The target is S-methyl-5-thioribose-1-phosphate isomerase, an enzyme of methionine salvage, and the chain used here may be just one domain of it.

Target sequence: MKTGAVQWVIVGADRICANGDTANKIGTYQLAIAARHHGVRFMVVAPSSTVDMETVDGSQIEIEQRDPGELYGVGGTRTVAEGIAAWNPVFDVTPGELIDAIVTERGVILIPTVASMRAAFGG

Starting binder, a nanobody (VHH): QVQLVESGGGLVQAGGSLKVSCAASGRTSSIGAMAWFRQAPGKEREFVSGINSRGLAVYADSVKGRFTISRDNTKNTVSLQMDSLKPEDTAVYYCAAGSLEGYFGYYSKDYDYWGQGTQVTVSS

Modelled complex:
Amino acid sequence: MKTGAVQWVIVGADRICANGDTANKIGTYQLAIAARHHGVRFMVVAPSSTVDMETVDGSQIEIEQRDPGELYGVGGTRTVAEGIAAWNPVFDVTPGELIDAIVTERGVILIPTVASMRAAFGG
Amino acid sequence: QVQLVESGGGLVQAGGSLKVSCAASGRTSSIGAMAWFRQAPGKEREFVSGINSRGLAVYADSVKGRFTISRDNTKNTVSLQMDSLKPEDTAVYYCAAGSLEGYFGYYSKDYDYWGQGTQVTVSS
């Protein structure tokens, strides 16, 4: 984590929400917590195409992963083989408050918030 | 309205140093981020560096380690100390200002106010 004068942890992203919450590979959230604990800054670097301004926050992503069977069961008959839908997250979500910077080809967001994300990516 | 006026440009030999400054006047309380852009002949204007009112600074890769941006909120000025200058740094340097503290866009459309520019020429 620490490398002398510069103390940044840098990760990518699979999806960045409208409030700066960031979905990335499992382990990213734990890394963000560790960085905060040690006073190390946390940076997300990703193409602007990973930003999804239609997803308001990370809780929506967690819902999508948490219950595949709920998605199949809404308004109808379940069709999942063997009737099992396990919680098996491929990504975790790091809250925007743990992210010190988001960097894309469009510029740098130093304080990820709904306002700063909208300025960079909204219409 | 906000007015921005650059100063400090000039001619300098490669390897030398130069400091350019930008003074803001008018409704300066509406200014969040301030930035320097530059435009070489025949090229598009490009982001050089930015700084917000809390002193958080961003640099383009091509100038990182050689240029230092600073801001004096009492005088409403931003300065760019340019060291180890190269002929490729030759350009008109423009001061820009936007209303947001937390975003440093790389494009002209990201900033609301602009100065007239100051020429920096680096000879070999």

The site lies near the target's C-terminus. It comprises a turn at E105 and R106, a strand from G107 to L110, the loop residue I111, and a helix bearing S116, A119 and A120. Numbering is sequential along each chain, with no antibody scheme.

Every structure and effect described here comes from computed predictions, and none is measured. Each mutation is in the binder, and each mutant is made from and compared with the template, the best design so far.

## Mutant 1: Y103N

Is Y103N predicted to reduce the binder's affinity?

Result: Yes, it seems to fall sharply. In the template, this CDR3 tyrosine hydrogen-bonds to the backbone of target R106 and rests against G107, I109, A119 and A120. Asparagine is probably too short and polar to bridge strand and helix, and no reliable binding geometry emerges.

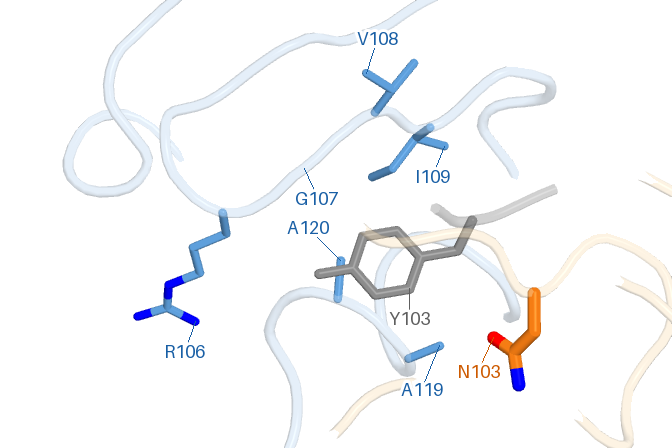
Y103N overlaid on the template's pose near target R106, I109 and A120, with the old side chain gray, the new one orange and target residues blue. Throughout, dashed lines are the polar contacts of just the one model drawn; some don't hold up in repeat predictions, and the text doesn't count them.

## Mutant 2: Y106D

Would you expect the binder to attach better after Y106D?

Result: No, it is predicted to attach far less well. Binder Y106, also in CDR3, covers target E105 to V108 and forms a backbone hydrogen bond with R106. Aspartate removes the ring and brings negative charge near E105, either of which could explain why the mutant cannot be placed with confidence.

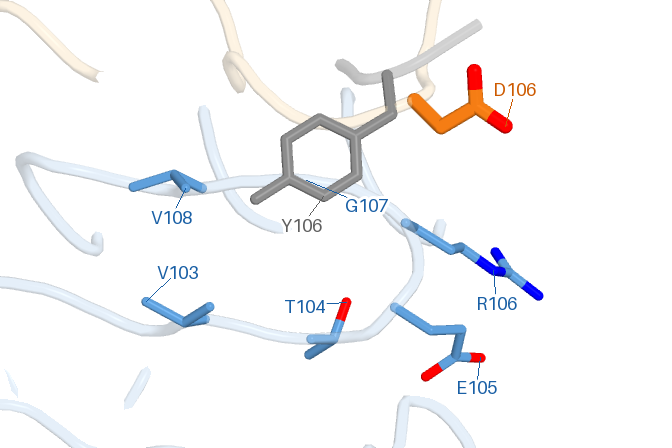
Y106D overlaid on the template's pose beside target E105 to V108.

## Mutant 3: G98S

If we swap in G98S, does the modelled binder hold on any differently?

Result: Yes, it holds on better. Neither residue at this CDR3 position makes lasting contact with the target, so any benefit is probably indirect: serine is less flexible than glycine and may steady the loop. G98S joins the template.

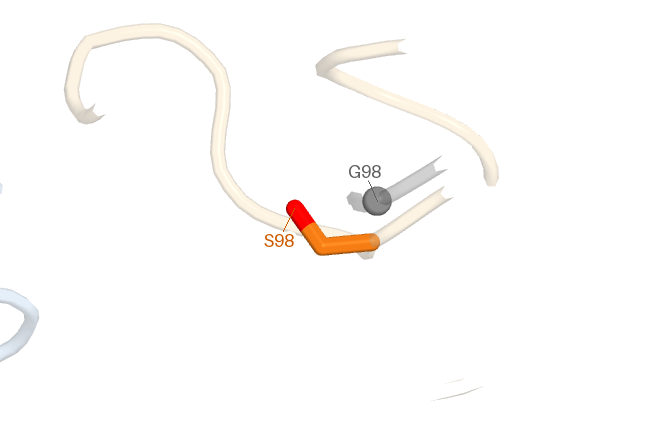
G98S, with no target residue near enough to draw.

## Mutant 4: Y106W

Should Y106W count as a gain-of-binding mutation?

Result: No, it is predicted to lose a great deal of binding. Tryptophan is aromatic too, yet it yields no trustworthy pose. Its double ring may be too bulky for the spot tyrosine occupies over the target's turn.

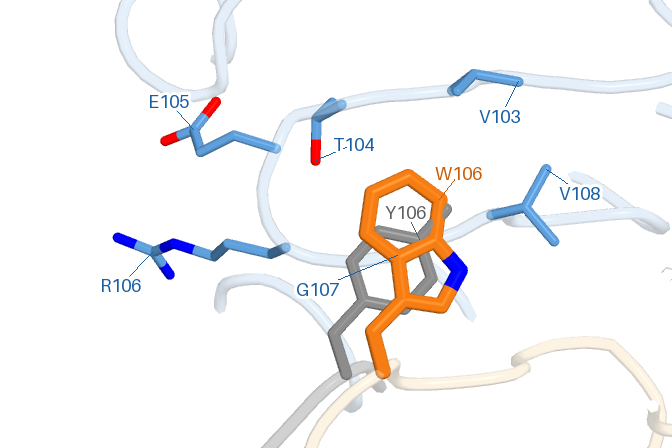
Y106W beside target E105 to V108.

## Mutant 5: Y103I+F104R+Y106E

Does Y103I+F104R+Y106E lower the predicted affinity?

Result: Yes, it seems to drop steeply, and the pose becomes uncertain. Three CDR3 rings go at once, including binder F104, which lies against target L110 and pairs its backbone with V108. Two charges arrive at a largely nonpolar surface, but we cannot apportion the blame.

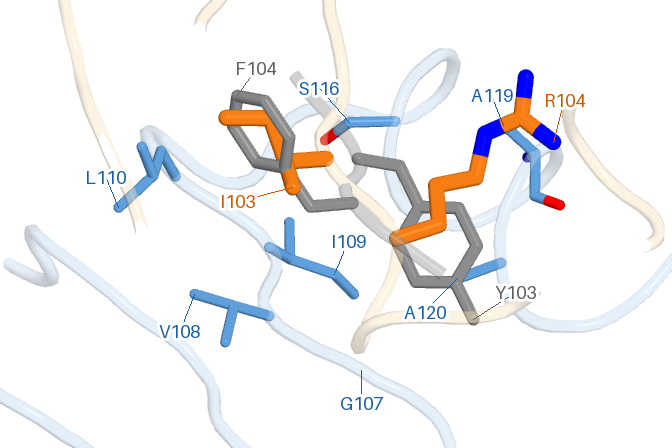
Y103I and F104R overlaid on the template's pose near target V108, L110 and A120.

## Mutant 6: L56I+Y106I+D110Y

Can you say whether the binder attaches better after L56I+Y106I+D110Y?

Result: No, its computed attachment is much poorer, with no dependable pose. In the template, L56 in CDR2 touches target L110, and D110 in CDR3 just grazes target R106. Losing the ring at binder position 106 is one plausible cause, though the mutations are not separated here.

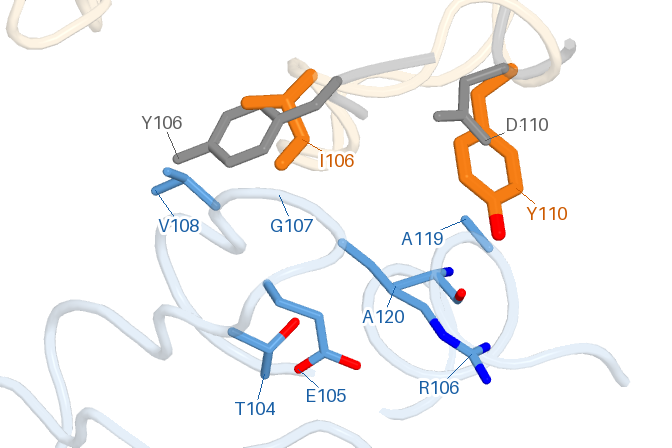
Y106I and D110Y overlaid on the template's pose near target E105, R106 and V108.

## Mutant 7: Y106F

With Y106F swapped in, does the predicted hold change?

Result: Not really; it is about as before. Phenylalanine keeps the backbone bond to target R106 and still covers R106 to V108, giving up only E105. The hydroxyl therefore looks dispensable. The template keeps tyrosine.

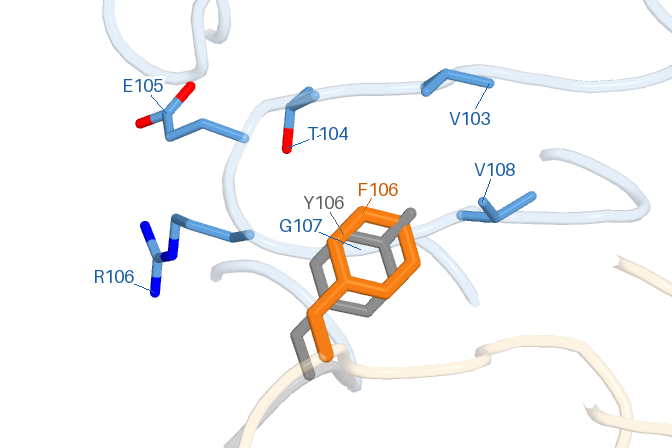
Y106F beside target E105 to V108.

## Mutant 8: Y103R

Is Y103R a gain-of-binding mutation?

Result: No, the predicted loss is large, and no convincing complex forms. Arginine has length and can donate hydrogen bonds, but its charge probably suits target V108, I109 and the helix alanines much less than a tyrosine ring does.

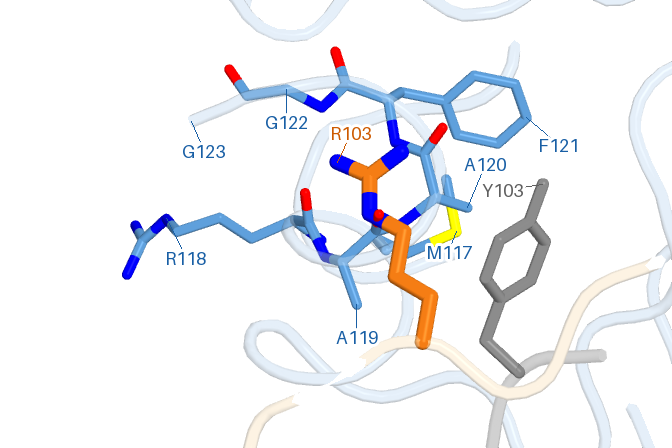
Y103R overlaid on the template's pose near target M117 to G123.

## Mutant 9: Y106L

Does Y106L reduce the modelled affinity?

Result: Yes, it seems to decrease greatly, leaving the pose unresolved. Leucine is hydrophobic, like phenylalanine, but branched. The target's turn around G107, which has no side chain, apparently favors a flat face.

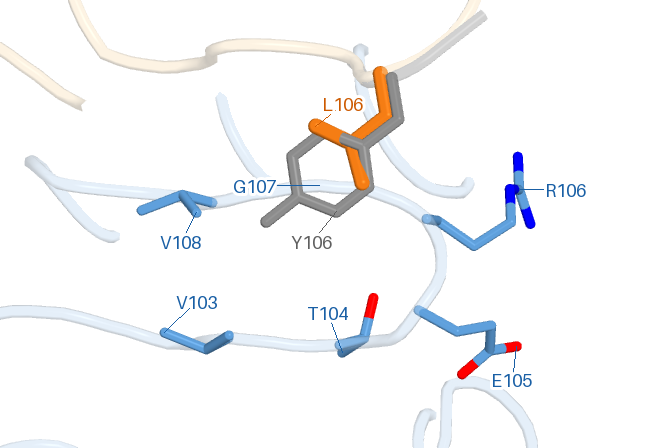
Y106L beside target E105 to V108.

## Mutant 10: L56I+G102Q+Y106F

Would you say the binder attaches better after L56I+G102Q+Y106F?

Result: Yes, it is predicted to attach better. Q102 in CDR3 keeps glycine's backbone bond to target L110, adds hydrogen bonds to the backbone of L110 and I111, and touches L110 and S116. Binder I56 and F106 preserve their predecessors' contacts. The gain comes even though binder V58 loses target L110 and binder K109 approaches the similarly positive target R106.

Glutamine's new bonds are an appealing explanation, but G102Q is not tested alone. All three mutations join the template.

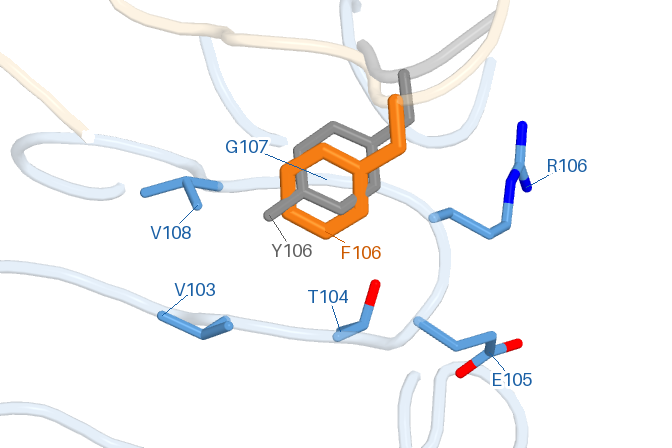
Y106F, one of the three mutations, beside target E105 to V108.

## Mutant 11: Q102Y

If we swap in Q102Y, does the binder hold on differently?

Result: Yes, it is predicted to lose some hold. Tyrosine retains the backbone pairing with target L110 and leans on L110 and I111, but the extra hydrogen bonds and the S116 contact disappear. This exposed backbone seems better served by an amide than a ring.

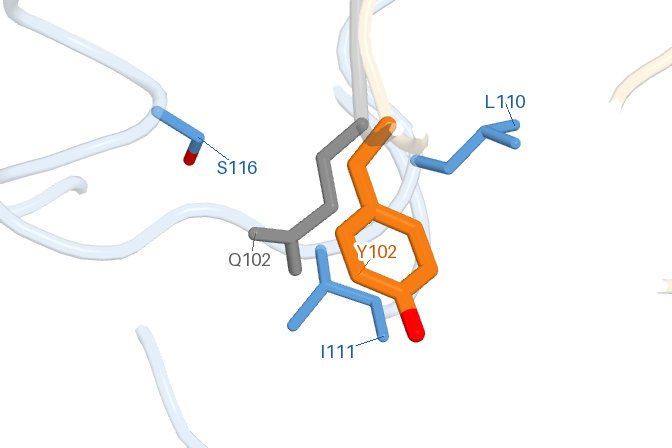
Q102Y near target L110, I111 and S116.

## Mutant 12: Y103A+F106L+Y107D

Should Y103A+F106L+Y107D be considered a gain of binding?

Result: No, computed binding falls heavily, with no credible pose. Alanine cannot span the surface binder Y103 covers, and leucine at position 106 has already fared badly alone. Binder Y107, in CDR3, only brushes target E105 and R106, and its share of the loss is unknown.

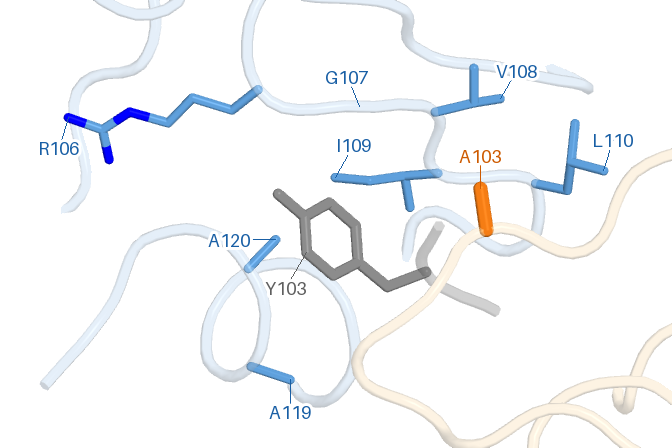
Y103A near target R106 to L110, A119 and A120.

## Mutant 13: D110A

Does D110A weaken the predicted affinity?

Result: Yes, it seems to weaken drastically, and the pose is no longer well defined. Binder D110 has only a glancing contact with target R106, too little to explain this. Its negative charge may complement that arginine, or it may support the shape of CDR3.

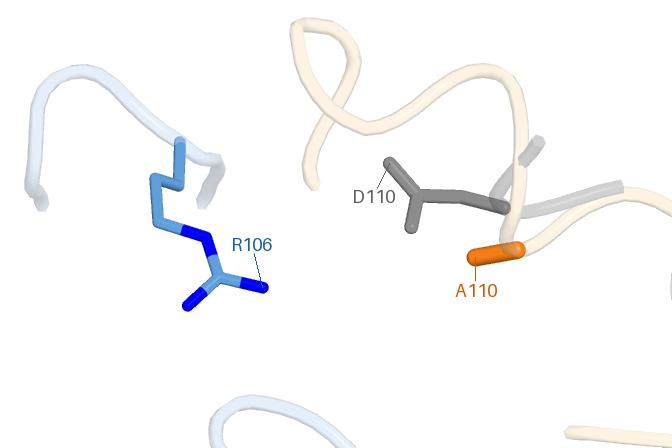
D110A overlaid on the template's pose near target R106.

## Mutant 14: F104P

Do you expect better attachment after F104P?

Result: No, the prediction is far poorer attachment, without a reliable pose. Binder F104 sits against target V108 and L110 and forms a backbone hydrogen bond with V108. Proline removes the aromatic ring, lacks a backbone NH and constrains the chain, so it probably disturbs both packing and pairing.

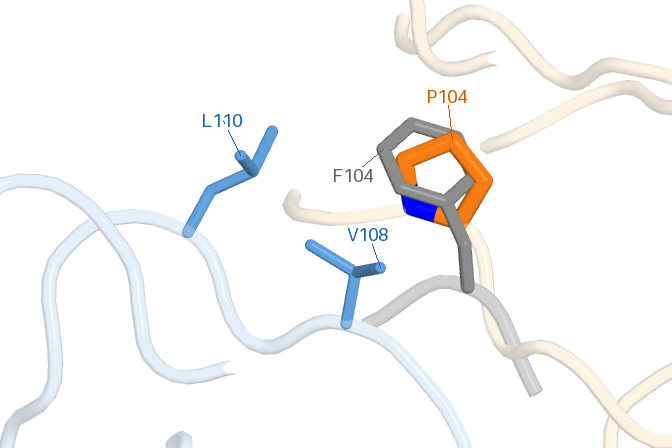
F104P overlaid on the template's pose near target V108 and L110.

## Mutant 15: Y107G

Does swapping in Y107G alter the modelled hold?

Result: Not really; it stays much the same. Faint contact with target E105 and R106 shrinks to R106 alone. Binder Q102 also stops packing against target L110, while binder K109 moves away from R106. This ring appears to contribute little, but the template stays unchanged.

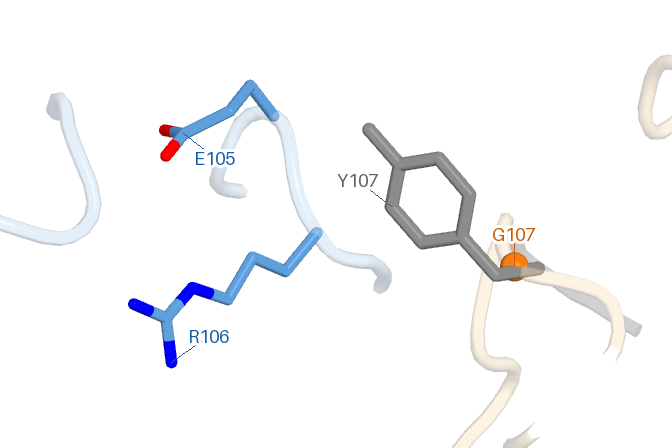
Y107G near target E105 and R106.

## Mutant 16: A33I

Does A33I qualify as a gain-of-binding mutation?

Result: Yes, it is predicted to gain binding. Neither side chain at this CDR1 position touches the target consistently, and binder Q102 even loses its packing against target L110. The contacts do not explain the gain, although isoleucine might brace the binding loops. A33I joins the template.

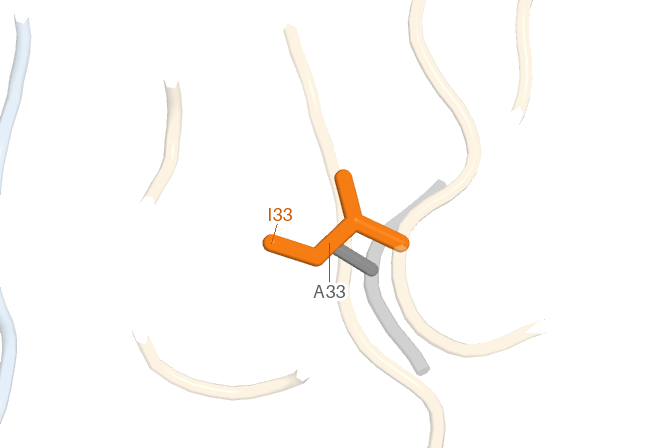
A33I, with no target residue near enough to draw.

## Mutant 17: F106N

Is F106N predicted to reduce affinity?

Result: Yes, it seems to decrease. Asparagine keeps its contact and backbone bond with target R106 and adds a hydrogen bond to the E105 backbone, but no longer packs against E105, G107 or V108. The new bond probably repays only part of what the ring provided.

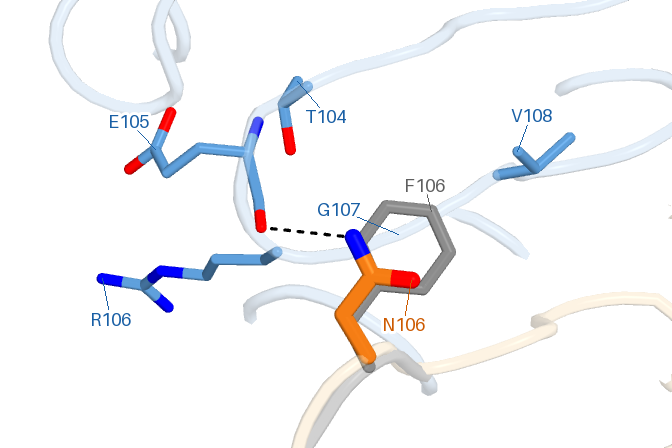
F106N beside target E105 to V108.

## Mutant 18: V58W

Can you tell whether the binder attaches better after V58W?

Result: No, it is predicted to attach much less well. Binder V58, in CDR2, rests on target V108, whereas tryptophan meets A119 in a different pose. The large ring probably cannot fit the original arrangement.

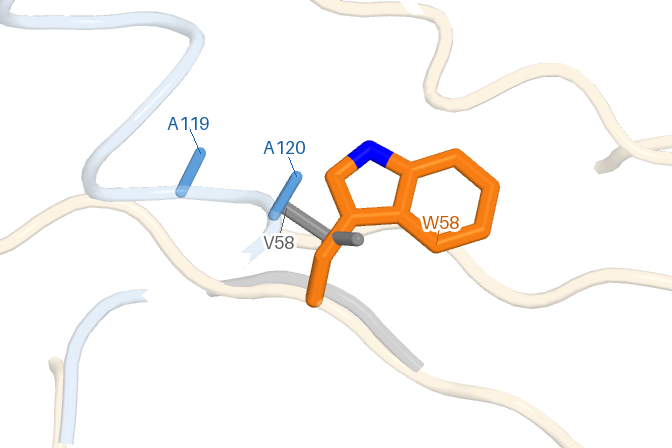
V58W near target A119 and A120, with the template laid onto the mutant's pose.

## What the target wants

The best design is mutant 16, carrying A33I+L56I+G98S+G102Q+Y106F. It is predicted to bind far better than the starting nanobody, with moderate confidence in the modelled interface.

Final sequence: QVQLVESGGGLVQAGGSLKVSCAASGRTSSIGIMAWFRQAPGKEREFVSGINSRGIAVYADSVKGRFTISRDNTKNTVSLQMDSLKPEDTAVYYCAASSLEQYFGFYSKDYDYWGQGTQVTVSS

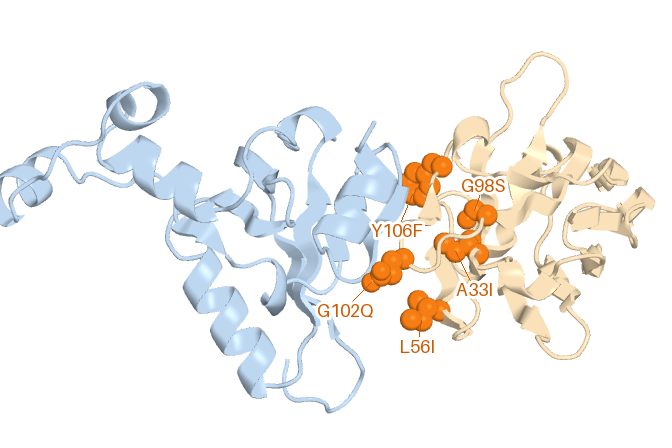
The final complex, with the target pale blue, the binder pale orange and side chains that differ from the start as orange spheres.

The predictions favor a CDR3 that runs along the target's backbone, with binder positions 102, 104 and 106 bonding to target L110, V108 and R106 respectively. They favor glutamine at 102 for additional backbone bonds, tyrosine at 103 to bridge strand and helix, phenylalanine at 104 against target L110, and phenylalanine or tyrosine at 106 to lie over the turn.

Around this core, the favored binder has modest aliphatic side chains at 56 and 58 against target L110 and V108, and keeps D110 despite its slight contact. Binder S98 and I33 appear to help from outside the interface, while the ring at 107 looks optional.

The predictions argue against short or charged replacements at binder position 103, tyrosine in place of Q102, proline at 104, alanine at 110 and tryptophan at 58. At 106, they disfavor every tested departure from a single six-membered ring.